The site on the bacterial regulatory protein RecX posed a mixed chemical problem. Its helices offered leucines and other nonpolar side chains to bury, but arginines and glutamates lay among them, next to a loop with exposed backbone. A binder had to cover the greasy patches without stranding those polar groups.

Target sequence: MAAALRMLSRRGLSEGEIRERLAKKGIPPTEASAVIRRLQELGLVDDPELCAQLVRSYRETRSYGSAKIIWVLRARHFPPDLVEKILRESSSGEEELAAASAALRKRFRAGLPYGRQGAAKAYRFLAGRGFSPEMCRRAIGGFSFDIQEGEG

Starting design, a 63-residue minibinder with two helices: MSAEEEEERELREAVRMFKKLRRLREENGSDLSPEDEELMKRFERILSRYLERWLKEEKEAAQ

Folding the sequences together gives this model.
């Protein structure tokens, strides 16, 4: 019990994360399930709440695209259908485009090389952060236009 | 009212404060003031004692 609360005192944890860590400490599965259920009833464990909080944080502070957010949340043992629901409810195309644009401005402060090589470099960067092909194209298109204006 | 209702009220307050202090720790990058660290340990102990008692009762009811 004290171990579970000590972990929770440092940051929020998903049900899956707690179950994994209790198993590593040799806690029987039935006892772990009972503890987790009680923690949920008390509000100390709440996968929907934590998942929504993490989606906002990853998007706002890390400028992650949806595919990257899915990967990170799956590594934190959230159920796949919960992750899909939360992403559907907590983002818009406008917010995703803003995150992609912010990532480009931070990474390519001096601008992009002319032509297709610059666009390809920006695309690979955004794809690596989990942005969809459509979002990459929109963000790069807007970024390239802004740079050309700034030169004038 | 009953001692059980007062214990539940105290429990809910302990949960609320535990979560509040955790949020402060997350926002500040892991450090609480010495006073807030003491409070966190106190609420952690209250919650741990409650959960251990609850789990014991749960095991007994299952037998």
């Amino acid at each position: 019990m004290a171990a579970a609360l000590r972990m929770l005192s440092r940051r929020g944890l998903s049900e899956g994360e707690i179950r994994e860590r209790l198993a590593k400490k040799g806690i029987p599965p039935t006892e772990a399930s009972a503890v987790i259920r009680r923690l949920q009833e008390l509000g100390l464990v709440d996968d929907p709440e934590l998942c929504a909080q993490l989606v906002r944080s990853y998007r706002e502070t890390r400028s992650y695209g949806s595919a990257k957010i899915i990967w990170v949340l799956r590594a934190r043992h959230f159920p796949p259908d919960l992750v899909e629901k939360i992403l559907r409810e907590s983002s818009s195309g406008e917010e995703e485009l803003a995150a992609a644009s912010a990532a480009l401005r931070k990474r390519f402060r001096a601008g992009l090389p002319y032509g297709r090589q610059g666009a390809a470099k920006a695309y690979r960067f955004l794809a690596g952060r989990g942005f969809s092909p459509e979002m990459c194209r929109r963000a790069i298109g807007g970024f390239s236009f802004d740079i050309q204006e700034g030169e004038g | 009212m009953s001692a059980e209702e007062e214990e539940e009220r105290e429990l809910r307050e302990a949960v609320r404060m535990f979560k509040k202090l955790r949020r402060l720790r997350e926002e500040n990058g892991s450090d609480l003031s010495p006073e807030d660290e003491e409070l966190m340990k106190r609420f952690e102990r209250i919650l741990s004692r409650y959960l251990e008692r609850w789990l014991k009762e749960e095991k007994e009811a299952a037998q």

All structures and binding effects here were computed, and none was measured. Edits always refer to the binder.

## Variant 1

E44F/L51W/W54D brought a steep decline in predicted affinity from the starting design. Binder L51 had nestled against target M1, L5 and R38, and W54 against target A34 and R38, while E44 made little contact. No reliable complex emerged, so crowding by the new tryptophan was only a possible cause.

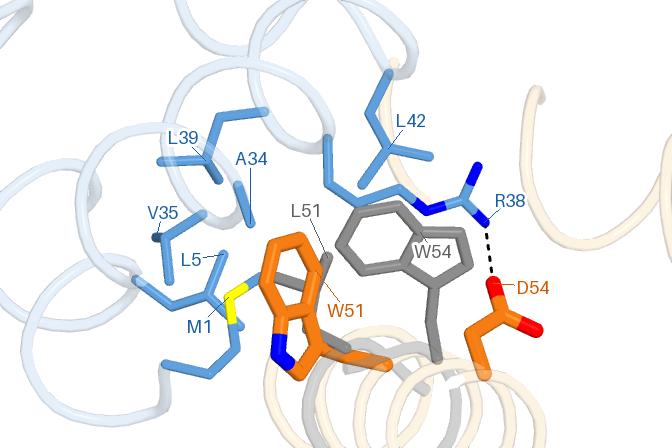
L51W and W54D near target M1, L5, A34 and R38, with old side chains gray, new ones orange and target residues blue. These views use one predicted model apiece and draw its polar contacts as dashes; the text follows the consensus of the predictions, so the two can differ.

## Variant 2

F18A/E26D/E44Q was classed as reducing predicted affinity. The ring of binder F18 had covered target L5, L8, S9 and L44, whereas alanine made no lasting contact. D26 left the target loop to hydrogen-bond with target Q53, and Q44 rested on target R6. These new contacts probably could not repay the lost nonpolar burial.

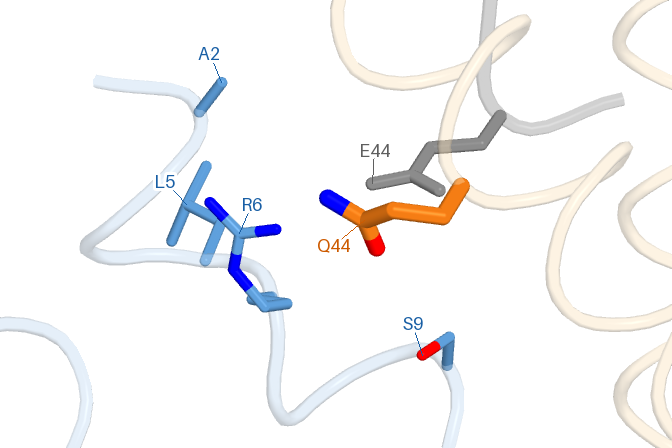
E44Q beside target L5, R6 and S9.

## Variant 3

In the model, L11K/R22Y/M40I appeared to compromise binding severely, leaving no dependable pose. Binder R22 had lain along target residues 9–12 and hydrogen-bonded to the backbone of target L8, a job that suits a long, flexible donor. The other edits altered contacts with target L42 and S9, so blame could not be assigned.

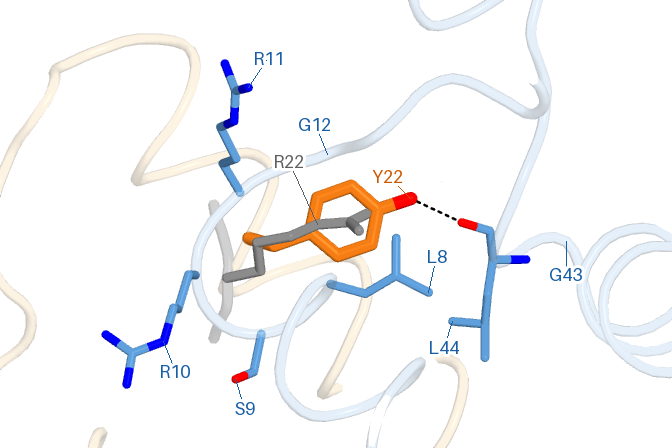
R22Y near target L8, S9, R10 and R11.

## Variant 4

The R22Y/L51M/K59F edits sharply reduced predicted affinity, and the docking was uncertain. Besides replacing binder R22 again, they changed the leucine against target L5 and removed the charge that had paired with target E31.

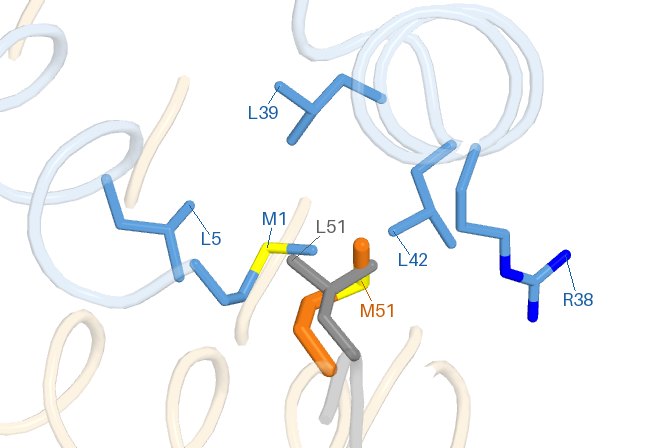
L51M near target M1, L5 and R38.

## Variant 5

V15F/F18G/W54E was predicted to make a much looser binder, with no credible complex. Glycine stripped away the ring at binder position 18, and a phenylalanine replacing V15 beside target L44 evidently did not rescue the design.

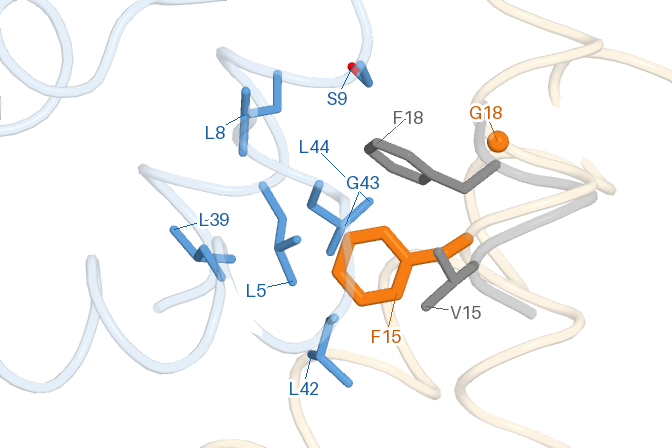
V15F and F18G near target L5, L8 and L44, with the variant laid onto the earlier design's pose.

## Variant 6

With R22I/L51K/L55I, computed affinity fell steeply and no clear pose remained. Isoleucine could not supply the side-chain hydrogen bond of binder R22, and lysine brought a positive charge to a position beside target L5 and R38. Either could have hurt.

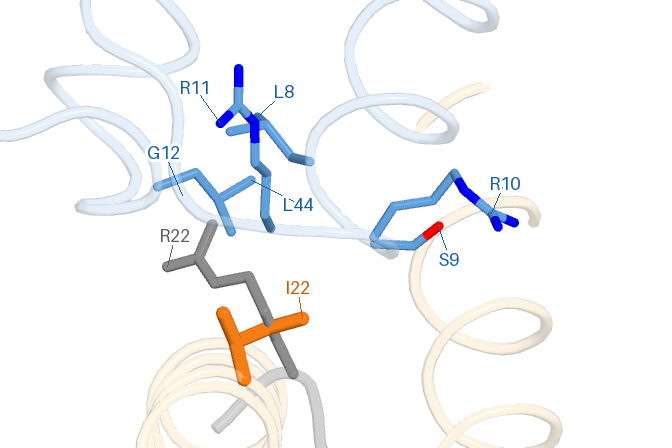
R22I near target L8, S9 and R11.

## Variant 7

L11Y/F18I/K19F showed a large decline in predicted affinity, without a trustworthy structure. Binder K19 had donated a hydrogen bond to the backbone of target G43, which phenylalanine cannot do. Isoleucine kept position 18 nonpolar but may have lacked the ring's reach.

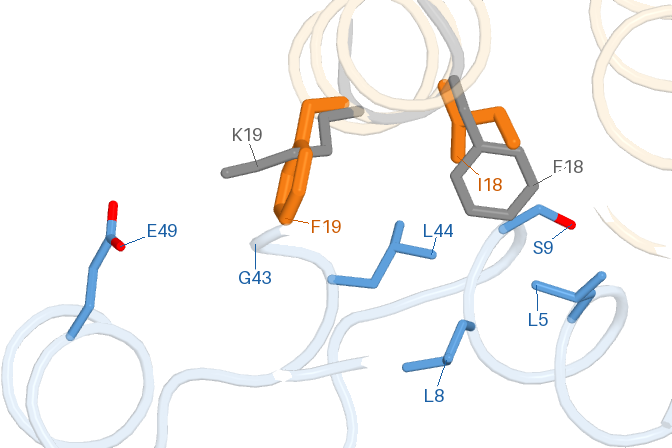
F18I and K19F near target L8, G43 and L44.

## Variant 8

L47A/Y50R/E52R was classed as strongly affinity-reducing in the prediction, and its placement was unresolved. Alanine shortened the side chain that had met target L5. Binder Y50 had hydrogen-bonded to target R38, so an arginine there plausibly introduced repulsion.

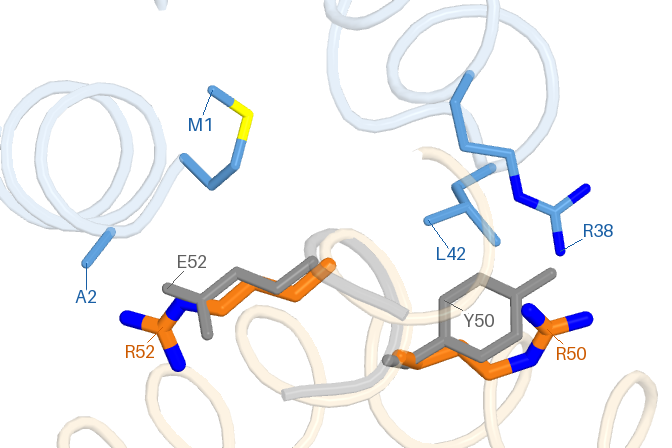
E52R and Y50R near target M1 and R38.

## Variant 9

In the model, S30G/Y50D/A62E appeared to boost binding. Where the binder's tyrosine had leaned on target R38 and hydrogen-bonded to it, D50 formed a salt bridge. Binder L51 also reached target L39, although E26 lost its hold on the target loop.

Positions 30 and 62 had no steady target contact before or after, making the charge pair the likeliest explanation, though it was not tested alone. All three edits were carried forward.

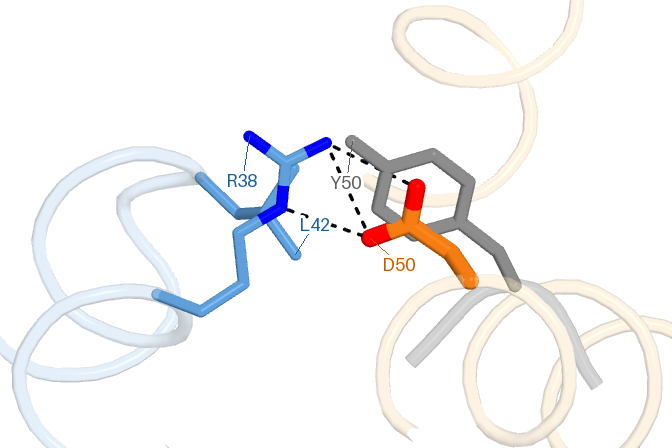
Y50D beside target R38 and L42.

## Variant 10

The V15L/R22F/L55Y edits greatly reduced predicted affinity relative to this new best design, and gave no convincing pose. Binder R22 had by now been hydrogen-bonding to the backbone of both target L8 and R11. Phenylalanine could offer neither bond.

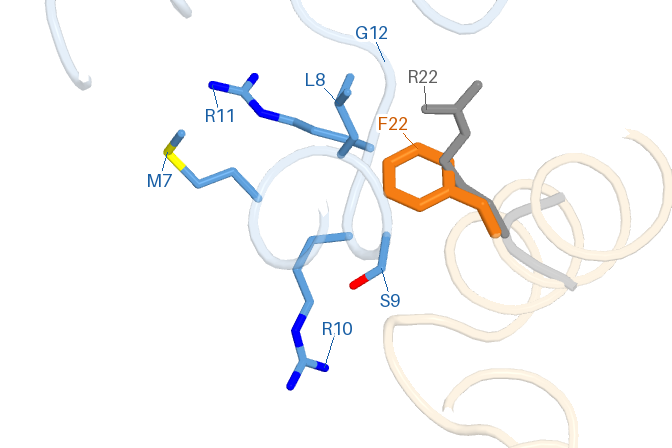
R22F near target L8, S9 and R11, with the variant laid onto the earlier design's pose.

## Variant 11

L51V/W54E/L55Y was predicted to be neither tighter nor looser than the best design so far. V51 kept target M1 and R38, and traded L5 and L39 for V35. E54 still touched target R38, Y55 lay against target E31 and A34, and binder K59 lost its salt bridge. This end of the interface apparently tolerated some repacking, but the edits were not kept.

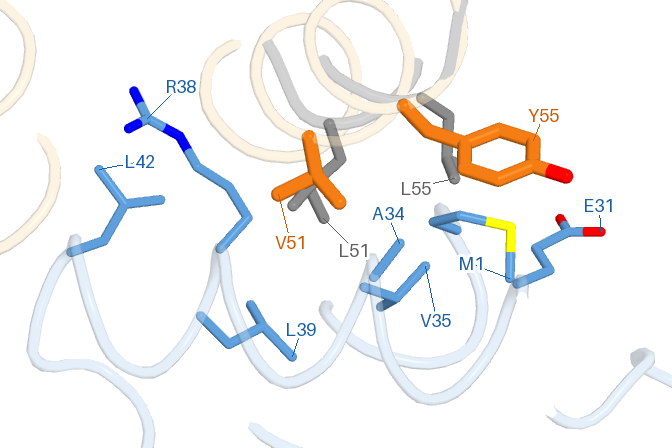
L51V and L55Y among target M1, E31, A34, V35 and R38.

## Variant 12

With D50N/L51P/W54E, predicted affinity fell a long way. None of the three new residues held a steady target contact, and the salt bridges to target R38 and E31 both vanished. Asparagine removed a charge and proline probably distorted the helix, while W54E had just been tolerated in other company.

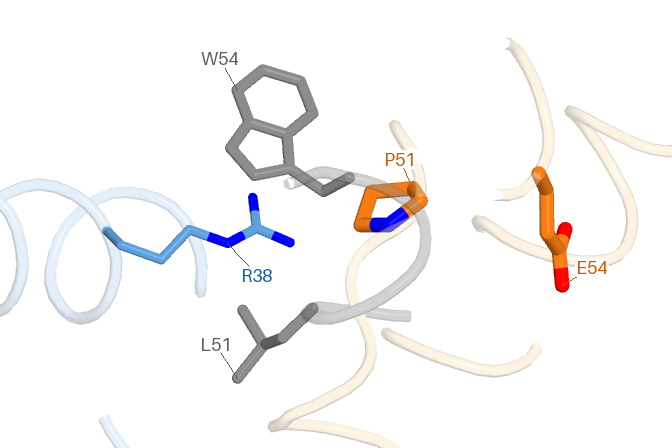
L51P and W54E near target R38, with the old binder laid onto the new pose.

## Variant 13

F18G/D50F/L55M brought a large decline in computed affinity, with no well-defined complex. It removed both the ring over target L8 and L44 and the acid paired with target R38, probably weakening both binder helices' grip at once.

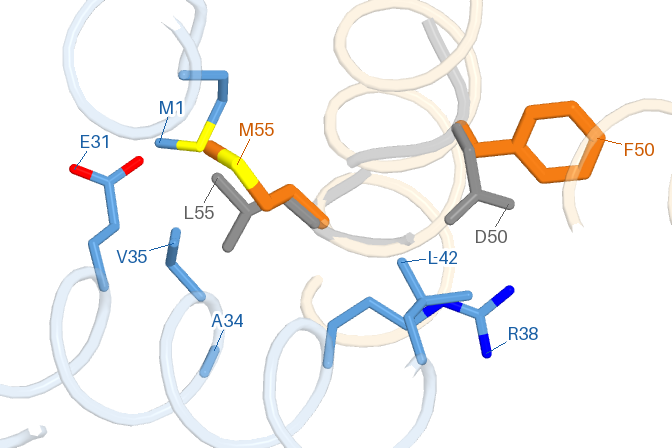
L55M and D50F near target M1, V35 and R38, with the variant laid onto the earlier design's pose.

## Variant 14

F18H/R25I/L55K was classed as heavily reducing predicted affinity, and no firm pose was found. Histidine offered a smaller, more polar ring to the target's leucines. Binder position 25 lost its donor for the backbone of target S9, and L55K placed a charge where leucine had met target M1 and V35.

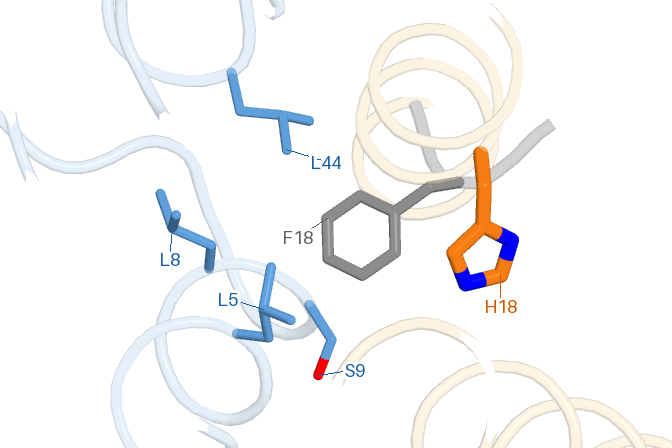
F18H near target L5, L8 and L44, with the variant laid onto the earlier design's pose.

## Variant 15

In the model, M40Q/E44Q/D50Y appeared to compromise binding. Q40 gained a hydrogen bond to the backbone of target S9, while Q44 gave up its bond to that serine and settled on target L5 and R6. Restoring tyrosine exchanged the salt bridge with target R38 for a hydrogen bond and packing, which supported the value of binder D50 without isolating it.

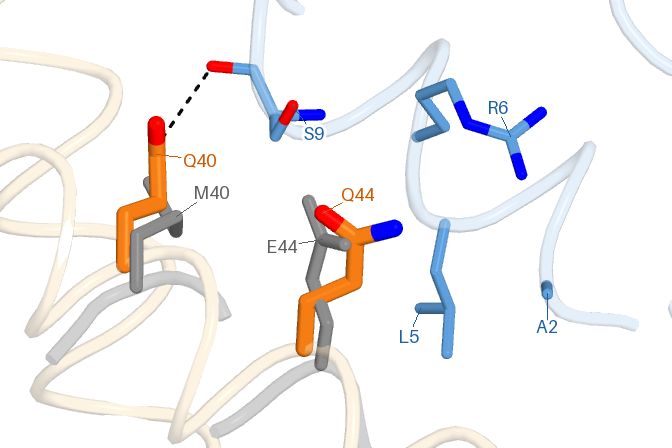
E44Q and M40Q near target L5, R6 and S9.

## Variant 16

The F18S/S48Q/D50Q edits cut predicted affinity drastically and left the pose undetermined. Binder S48 had only grazed the target. The likelier costs were a small polar serine facing the target's leucines and a neutral amide facing target R38.

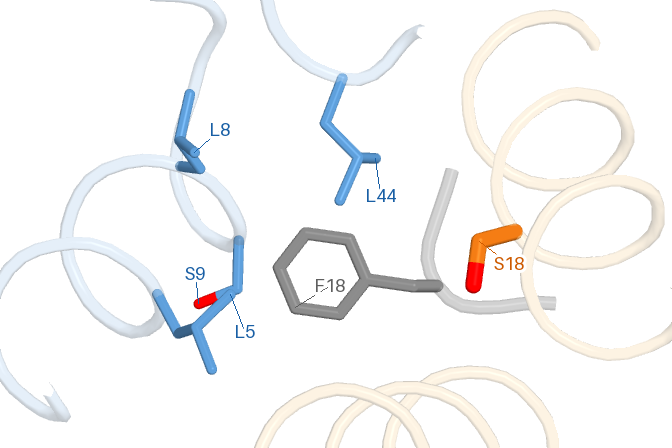
F18S near target L5, L8 and L44.

## Variant 17

V15G/M40F/W54Y was predicted to make a tighter binder than the best design so far. Y54 preserved the tryptophan's packing against target A34 and R38 and added a hydrogen bond to target R37. F40 sat on target S9, as methionine had.

G15 scarcely touched target L42 and L44, but binder R12 took over from L11 on target L42, and binder E8 formed a salt bridge with target R38 despite lying near target E41. Removing the valine may have let the first helix settle differently. No single edit could be credited, and all three were carried forward.

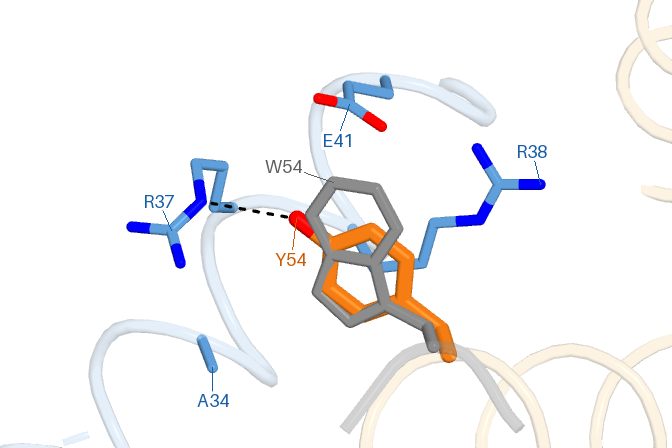
W54Y beside target A34, R37 and R38.

## Variant 18

With F40W/S48Y/K59H, predicted affinity fell. W40 still met only target S9, and Y48 added packing against target A2 and L5. However, H59 lost the salt bridge to target E31, and binder F18 slipped off target L5. Variant 11 had lost that bridge without a net cost, so its loss was not a sure explanation.

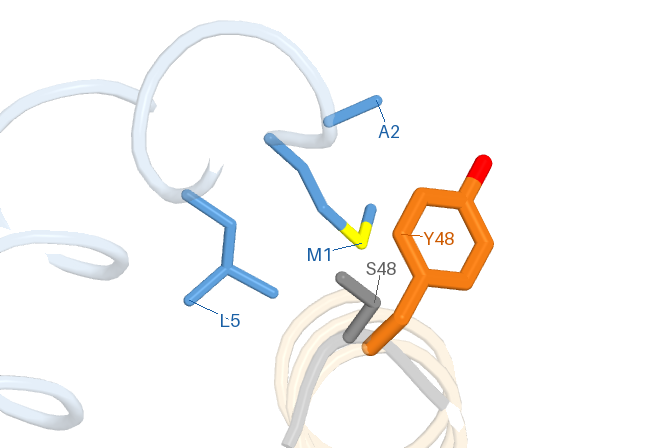
S48Y near target M1, A2 and L5.

## What the predictions favored

The best design overall was variant 17, which carried V15G/S30G/M40F/Y50D/W54Y/A62E and was predicted, with a confidently modelled interface, to bind far better than the start.

Final sequence: MSAEEEEERELREAGRMFKKLRRLREENGGDLSPEDEELFKRFERILSRDLERYLKEEKEAEQ

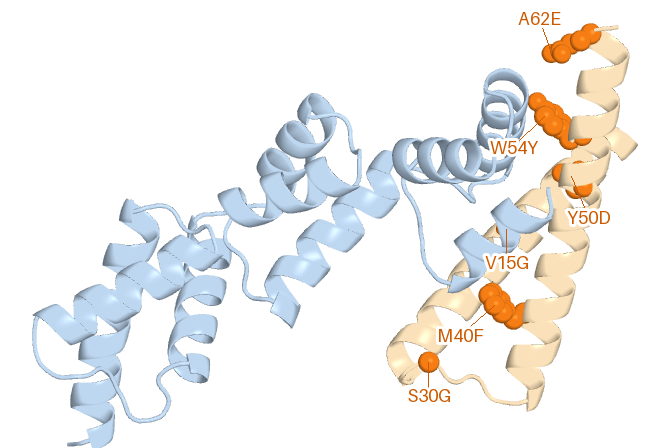
The final complex, with the target pale blue, the binder pale orange and side chains that differ from the start as orange spheres.

Because edits came in groups, the preferences at single positions were inferences. On the first binder helix, the predictions favored phenylalanine at 18 over target L5, L8 and L44, and arginine at 22 against the target's backbone. Every variant replacing either fared worse. Binder K19 and R25 supplied further backbone hydrogen bonds, and position 15 did best small.

On the second helix, they favored nonpolar side chains at 47, 51 and 55, phenylalanine at 40, and tyrosine at 54, which could both pack and hydrogen-bond. Complementary charges surrounded this core: binder D50 and E8 for target R38, binder E58 for target R37, and binder K19 and K59 for target E49 and E31.

The changes to avoid were smaller or polar residues at 18, loss of the arginine at 22, extra bulk at 15, proline at 51, and positive charges facing target R38.